Student: A glutamate sits on a helix beside a patch of hydrophobic side chains. That is the site on our target, V-type ATP synthase subunit F from Bacillota.

The target sequence is: MYRVAILGDRESVLAFQALGLEIYSPHDSGETRDTLDRLAREDVGVIFITEQLAVQIPETIARYDDALTPAVILIPSGAGSLGIGMDKINRNVEKAVGSNIL

The starting nanobody is: QVQLVESGGALVQPGGSLRLSCAASGFAVRTAWLRWYRQAPGKEREWVAGMIGERALTSYEDSVKGRFTISRDDARNTVYLQMNSLKPEDTAVYYCNVLRLRSYWGQGTQVTVSS

The predicted pose of the binder on its target:
Amino acid sequence: MYRVAILGDRESVLAFQALGLEIYSPHDSGETRDTLDRLAREDVGVIFITEQLAVQIPETIARYDDALTPAVILIPSGAGSLGIGMDKINRNVEKAVGSNIL
Amino acid sequence: QVQLVESGGALVQPGGSLRLSCAASGFAVRTAWLRWYRQAPGKEREWVAGMIGERALTSYEDSVKGRFTISRDDARNTVYLQMNSLKPEDTAVYYCNVLRLRSYWGQGTQVTVSS
Repeated sequence: MYRVAILGDRESVLAFQALGLEIYSPHDSGETRDTLDRLAREDVGVIFITEQLAVQIPETIARYDDALTPAVILIPSGAGSLGIGMDKINRNVEKAVGSNIL
Repeated sequence: QVQLVESGGALVQPGGSLRLSCAASGFAVRTAWLRWYRQAPGKEREWVAGMIGERALTSYEDSVKGRFTISRDDARNTVYLQMNSLKPEDTAVYYCNVLRLRSYWGQGTQVTVSS
């Protein structure tokens, strides 16, 4: 059983809720760091994060660069990026955990 | 195969400027999360600057903000770090890095800021 989470502004991530992803919409860089680190401590397998949030917490992201879990994966944000984001999520979840769970 | 090759490191006087280059192959810099790190003797490698995605979103470590600028040339598939107002504490080996499910590193280039 693998948990998959996505962090981003509500507008960018809400559509993924229907796919069973845990949705988080932190409001600032401090909350974003705390959420990502907490999810890592909870053994979440894959954490997707929008580029806009990730750019605010570069050192936190770097902490997980080479970790087997969580696999921290950046995605574009905004409505125009949903199709690209979904495809990237499917490919990276399959690669990280050996099967497509979506 | 991902490859990153840094160049441009040199000895410079305090207050001077230097531009580092990172030639990339095996991926397009336009769509990647590009980062510069540095490692001073006896210290852990630390993040310096980053640029991400087609929008070229940038971020900088506080001590280099306003002095360093990350940029890229998509046609040459090259990433740059322009370093101005250099200080002795900027002395380090500088590494180019890309995150693509895992980190890939260049060999590093030495920057020395000394009178």

How do they meet?

Tutor: Numbering each chain sequentially, the binder's CDR2 lies against that glutamate, Glu51. Binder Trp33 covers target Ile61 and Leu74, and binder Arg35 forms a salt bridge with target Asp65. All structures and outcomes here come from a prediction model, and real binding may differ.

Student: What happens with W33I and S59D?

Tutor: Predicted binding is much weaker. The substitutions remove CDR1's aromatic ring and put a charge in CDR2, where serine hydrogen-bonds to the backbone of target Val55. The mutant cannot be placed reliably, and either change could be responsible.

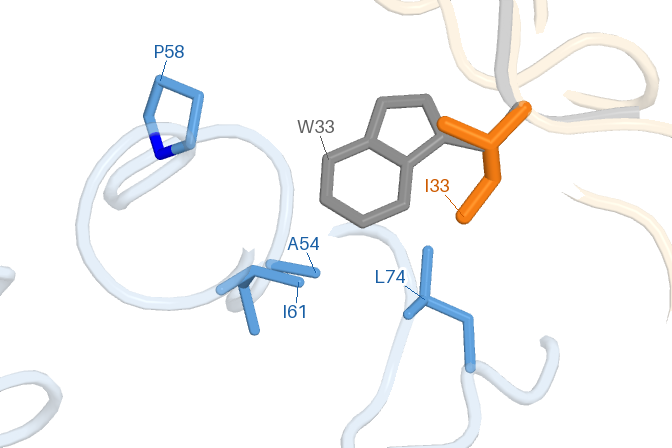
W33I overlaid on the earlier pose near target Ile61 and Leu74, with the old side chain gray, the new one orange and target residues blue. Throughout, dashed lines are the polar contacts of just the one model drawn; the text counts only contacts that most of the models share.

Student: And R35Y with S59M?

Tutor: This mutant ranks far lower, with an uncertain pose. Tyrosine cannot reproduce the salt bridge to target Asp65, and methionine lacks serine's hydroxyl.

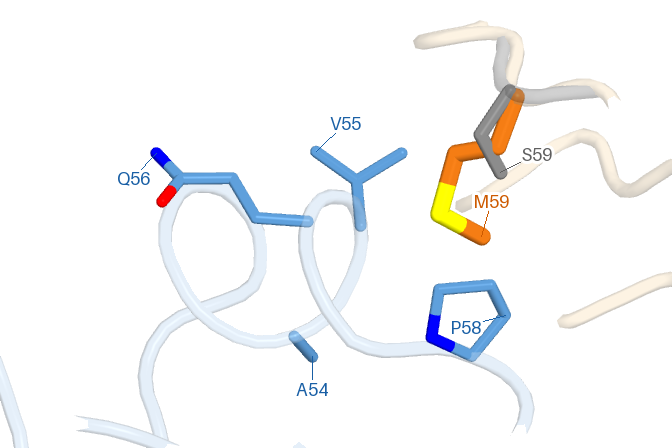
S59M overlaid on the earlier pose near target Val55 and Pro58.

Student: What about I52G and L101S?

Tutor: It is predicted to bind much worse. Binder Ile52 touches target Glu51, Val55 and Leu74, while Leu101 in CDR3 meets target Asn92 and Lys95. No dependable pose emerges, perhaps because both substitutions remove hydrophobic surface.

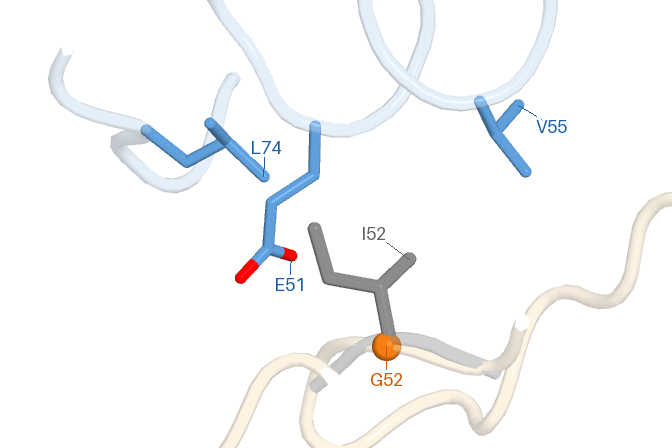
I52G overlaid on the earlier pose near target Glu51, Val55 and Leu74.

Student: Suppose L101S comes with R102S?

Tutor: Predicted binding is weaker, and the placement is unclear. Binder Arg102 only grazes target Asp65 and Asp66, though its charge may complement them. Losing the leucine could matter too.

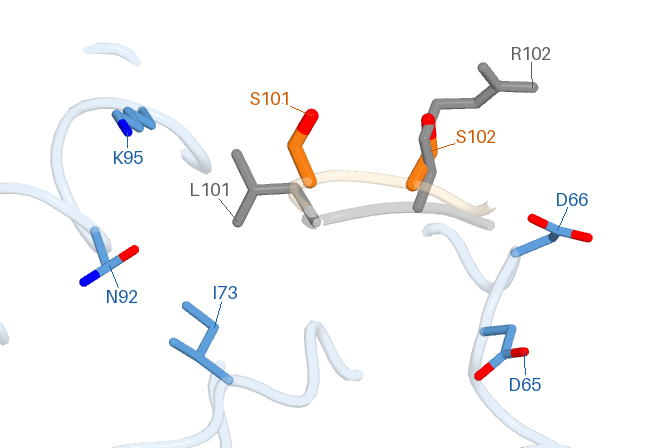
L101S and R102S with target Asp65, Asp66, Asn92 and Lys95.

Student: How do I52S, R55D and S59T fare?

Tutor: Predicted binding is stronger, so this mutant becomes the current lead. In CDR2, Ser52 trades isoleucine's hydrophobic contacts for a hydrogen bond to target Glu51. Where arginine merely brushed the target, Asp55 hydrogen-bonds to target Ser77 and its backbone. The binder's backbone at 53, 54 and 55 now bonds to Glu51 as well. Binder Thr59 keeps serine's bond and also reaches target Pro58.

Student: Shouldn't binder Asp55 repel target Glu51?

Tutor: The charges are close, but the new hydrogen bonds may outweigh that cost. The three substitutions share the credit.

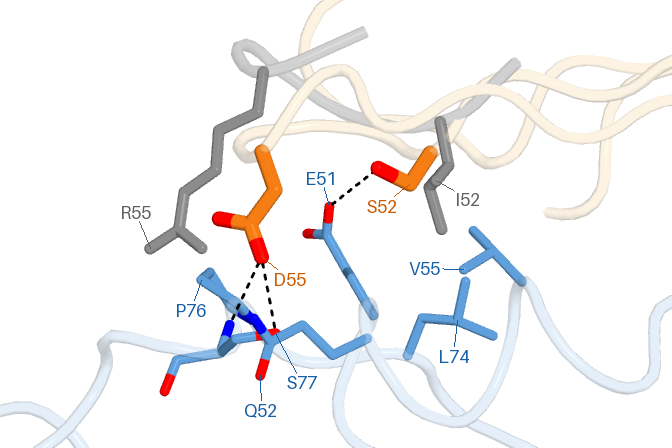
I52S and R55D with target Glu51, Val55 and Ser77.

Student: What do G53R and L101W do to that lead?

Tutor: They are predicted to be very damaging, leaving the pose unresolved. Binder Gly53 offers its backbone to target Glu51, and Leu101 now rests against target Ile73 and Lys95. Either larger side chain might crowd its surroundings.

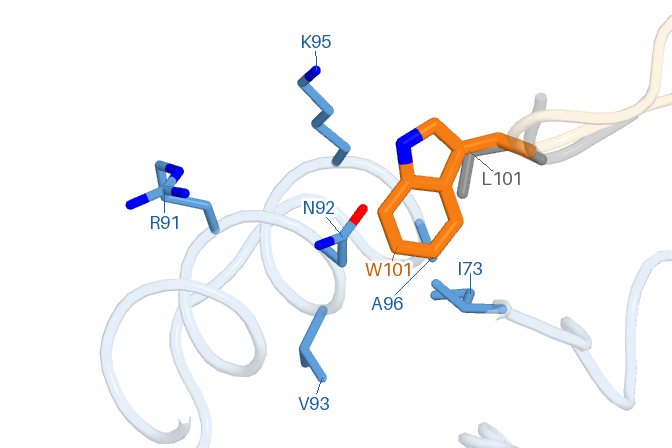
L101W overlaid on the earlier pose near target Ile73 and Lys95.

Student: And R30S with W33F?

Tutor: The pair is predicted to be advantageous and is carried forward. Binder position 30 has no lasting contact either way. Trp33 had shifted onto target Val55 and Pro58, whereas Phe33 regains Ile61 and keeps Leu74. The smaller ring may suit this patch, though R30S could contribute indirectly.

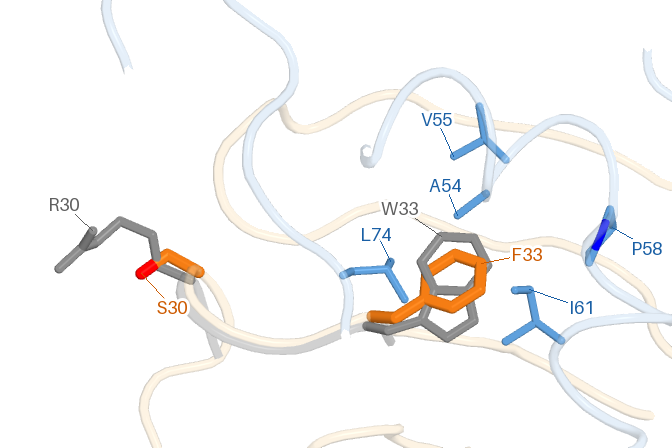
W33F and R30S with target Val55, Pro58, Ile61 and Leu74.

Student: What about L57N and R102K?

Tutor: This mutant ranks far lower and has no trustworthy pose. R102K keeps the charge at a marginal contact, so I suspect L57N, which replaces a CDR2 leucine lying against target Gln52 and Val55 with a polar amide.

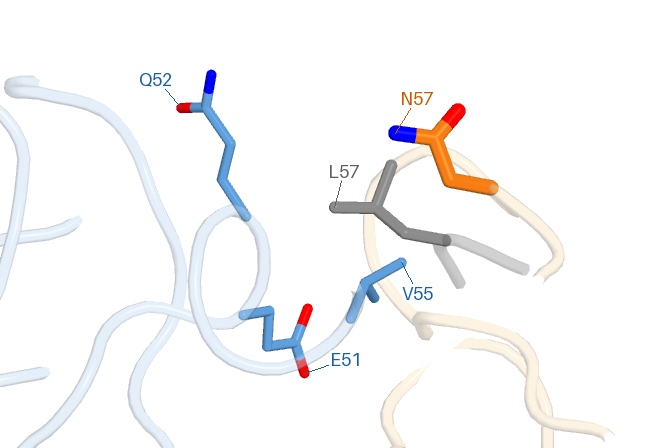
L57N with target Glu51, Gln52 and Val55.

Student: How about S52D with L99V?

Tutor: Predicted binding is much weaker, with no settled placement. Aspartate would bring a negative charge to target Glu51 in place of a hydrogen-bond donor. Valine also shortens a CDR3 side chain that touches target Asp65.

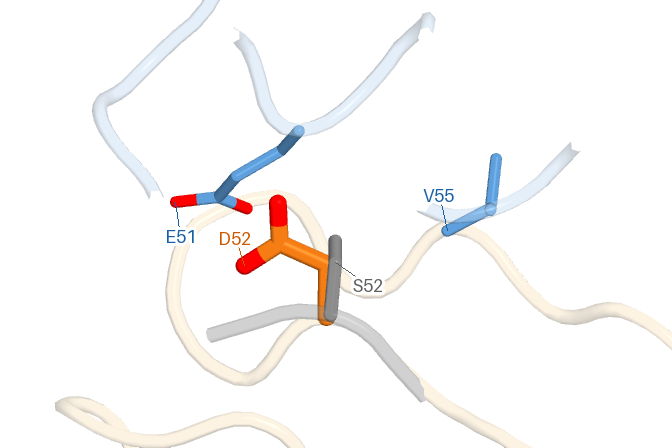
S52D overlaid on the earlier pose near target Glu51 and Val55.

Student: What if F33W, S52L and D55E come together?

Tutor: The mutant is predicted to bind far worse. Binder Trp33 and Leu52 make ample hydrophobic contact, both reaching target Leu74. But the serine's bond to target Glu51 goes, as do the backbone bonds from binder residues 53 and 54, and binder Glu55 has no lasting contact. Extra packing apparently cannot replace that network.

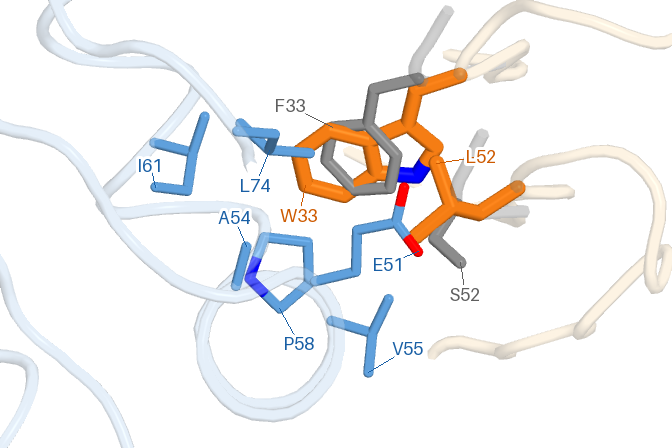
F33W and S52L with target Glu51, Val55, Ile61 and Leu74.

Student: And D55E with L99I?

Tutor: It ranks far lower. Binder Glu55 keeps most of aspartate's contacts but loses the bond to the backbone of target Ser77, while Ile99 still touches target Asp65. The longer acid may fit less precisely, but the contacts hardly explain so large a drop.

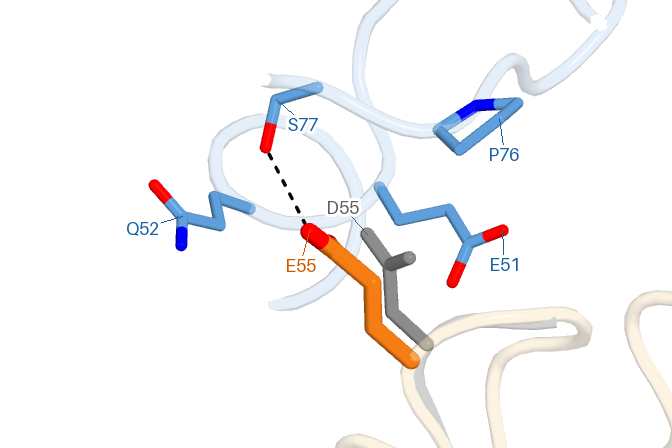
D55E with target Glu51, Pro76 and Ser77.

Student: What comes of R35K, T59V and S103H?

Tutor: Together they are predicted to be highly damaging, and the pose is doubtful. Lysine may bridge to target Asp65 less well than arginine, valine lacks a hydroxyl for the backbone of target Val55, and histidine adds bulk in CDR3 beside Asp65.

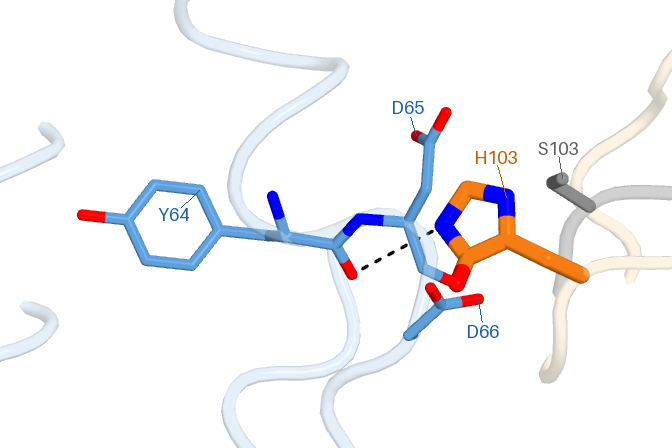
S103H with target Tyr64, Asp65 and Asp66.

Student: Suppose S52D is paired with L57M?

Tutor: Predicted binding is much weaker, again without a reliable pose. Both mutants carrying binder Asp52 fare badly, consistent with repulsion from target Glu51, although methionine may also fit target Gln52 and Val55 less well than leucine.

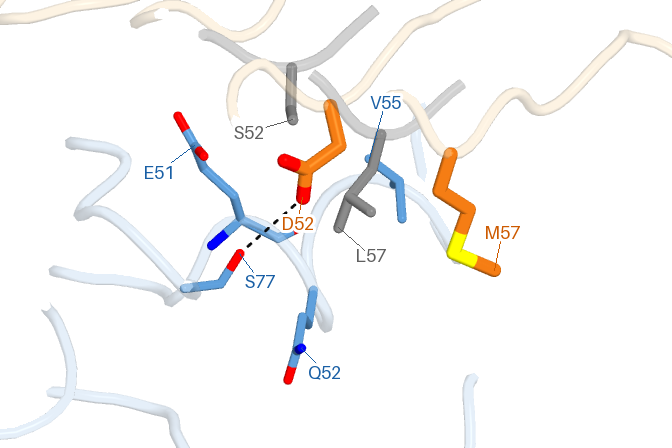
S52D and L57M with target Glu51, Gln52 and Val55.

Student: And L57F with S103E?

Tutor: This one is predicted to bind far worse, and its position is uncertain. The ring may be too bulky against target Gln52 and Val55, and glutamate would put like charge beside target Asp65.

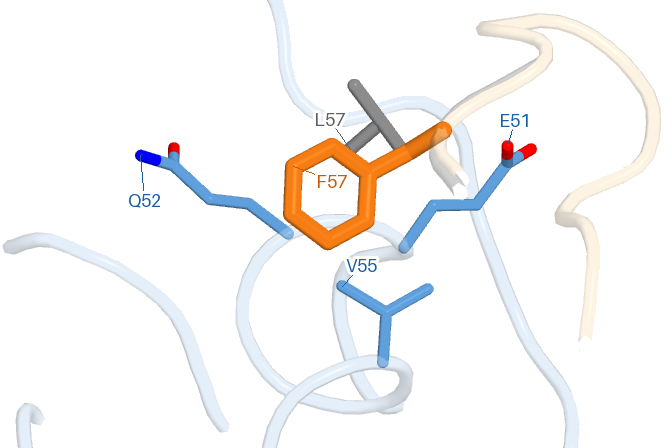
L57F overlaid on the earlier pose near target Gln52 and Val55.

Student: What about S52I, D55R and T59S?

Tutor: The mutant ranks far lower. This restores the original CDR2: binder Ile52 regains its hydrophobic contacts, but the hydrogen bonds to target Glu51 and Ser77 vanish. That supports the trio's value without separating its members.

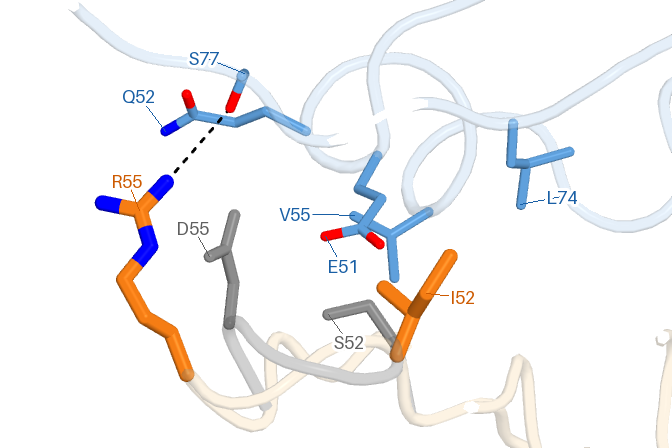
D55R and S52I with target Glu51 and Ser77, the earlier binder overlaid on the new pose.

Student: How do L34A and E54H fare?

Tutor: They are predicted to bind better, giving a new current lead. Binder His54 keeps the backbone bond to target Glu51 and the contact with Pro76, and adds a side-chain bond to Glu51, while Gly53 loses its own. Swapping an acid for a donor plausibly helps. L34A, in CDR1, makes no lasting contact, but an indirect effect is possible.

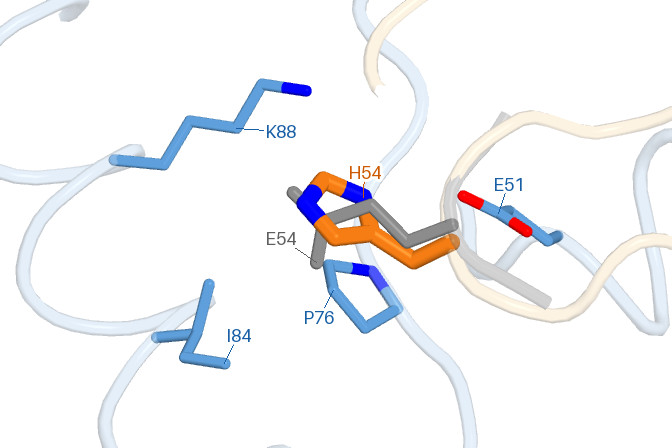
E54H with target Glu51, Pro76, Ile84 and Lys88.

Student: And A56G with T59P?

Tutor: Predicted binding is weaker. Binder position 56 only skims target Glu51 either way. Proline still touches target Val55 but cannot donate threonine's hydrogen bond and loses contact with target Pro58. Glycine may also loosen the loop.

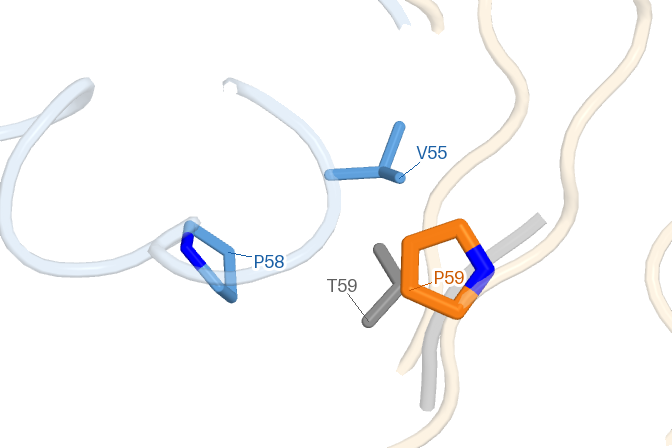
T59P with target Val55 and Pro58.

Student: What about D55T and L57H?

Tutor: They are predicted to be very damaging. Binder Thr55 hydrogen-bonds to target Glu51 and removes the like charge, yet the bonds to target Ser77 go, along with binder Ser52's bond to Glu51. Binder His57 keeps leucine's partners but is more polar. Relieving repulsion seems insufficient here.

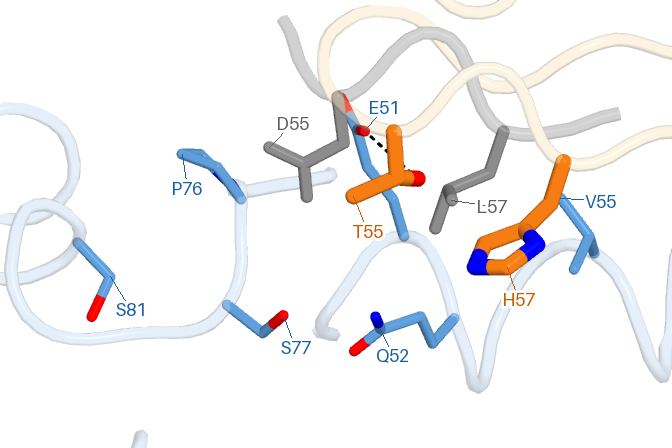
D55T and L57H with target Glu51, Gln52, Val55 and Ser77.

Student: Which design is best overall?

Tutor: The one carrying R30S, W33F, L34A, I52S, E54H, R55D and S59T. It ranks far higher than the start, with a confidently predicted interface.

Its sequence is: QVQLVESGGALVQPGGSLRLSCAASGFAVSTAFARWYRQAPGKEREWVAGMSGHDALTTYEDSVKGRFTISRDDARNTVYLQMNSLKPEDTAVYYCNVLRLRSYWGQGTQVTVSS

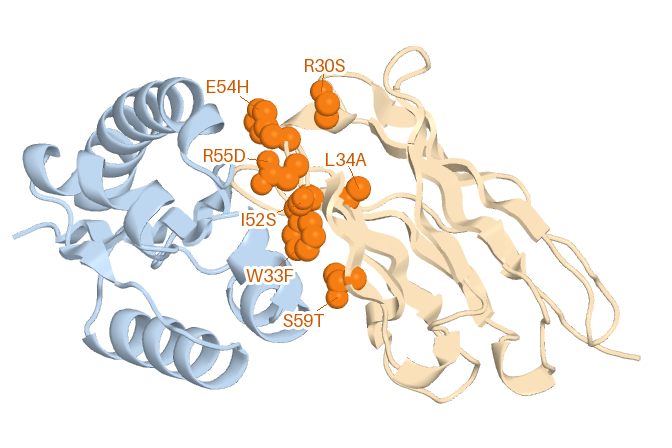
The final complex, with the target pale blue, the binder pale orange and side chains that differ from the start as orange spheres.

Student: So what does this target want?

Tutor: The predictions favor hydrogen bonds around target Glu51 and Ser77, supplied by a small hydroxyl at binder position 52, histidine at 54 and a short acid at 55. They favor binder Phe33 over target Ile61 and Leu74, with Leu57 and Thr59 against target Val55. The binder also retains Arg35, Leu99 and Ser103 at target Asp65, framework Trp47 at Pro58, and Leu101 at Ile73 and Lys95.

Since substitutions always came in groups, these preferences are inferences. On the binder, the predictions argue against acids at 52 or 103, bulk at 52, 53 or 101, and losing the hydroxyl at 59. Even conservative replacements of Asp55 or Leu57 deserve caution.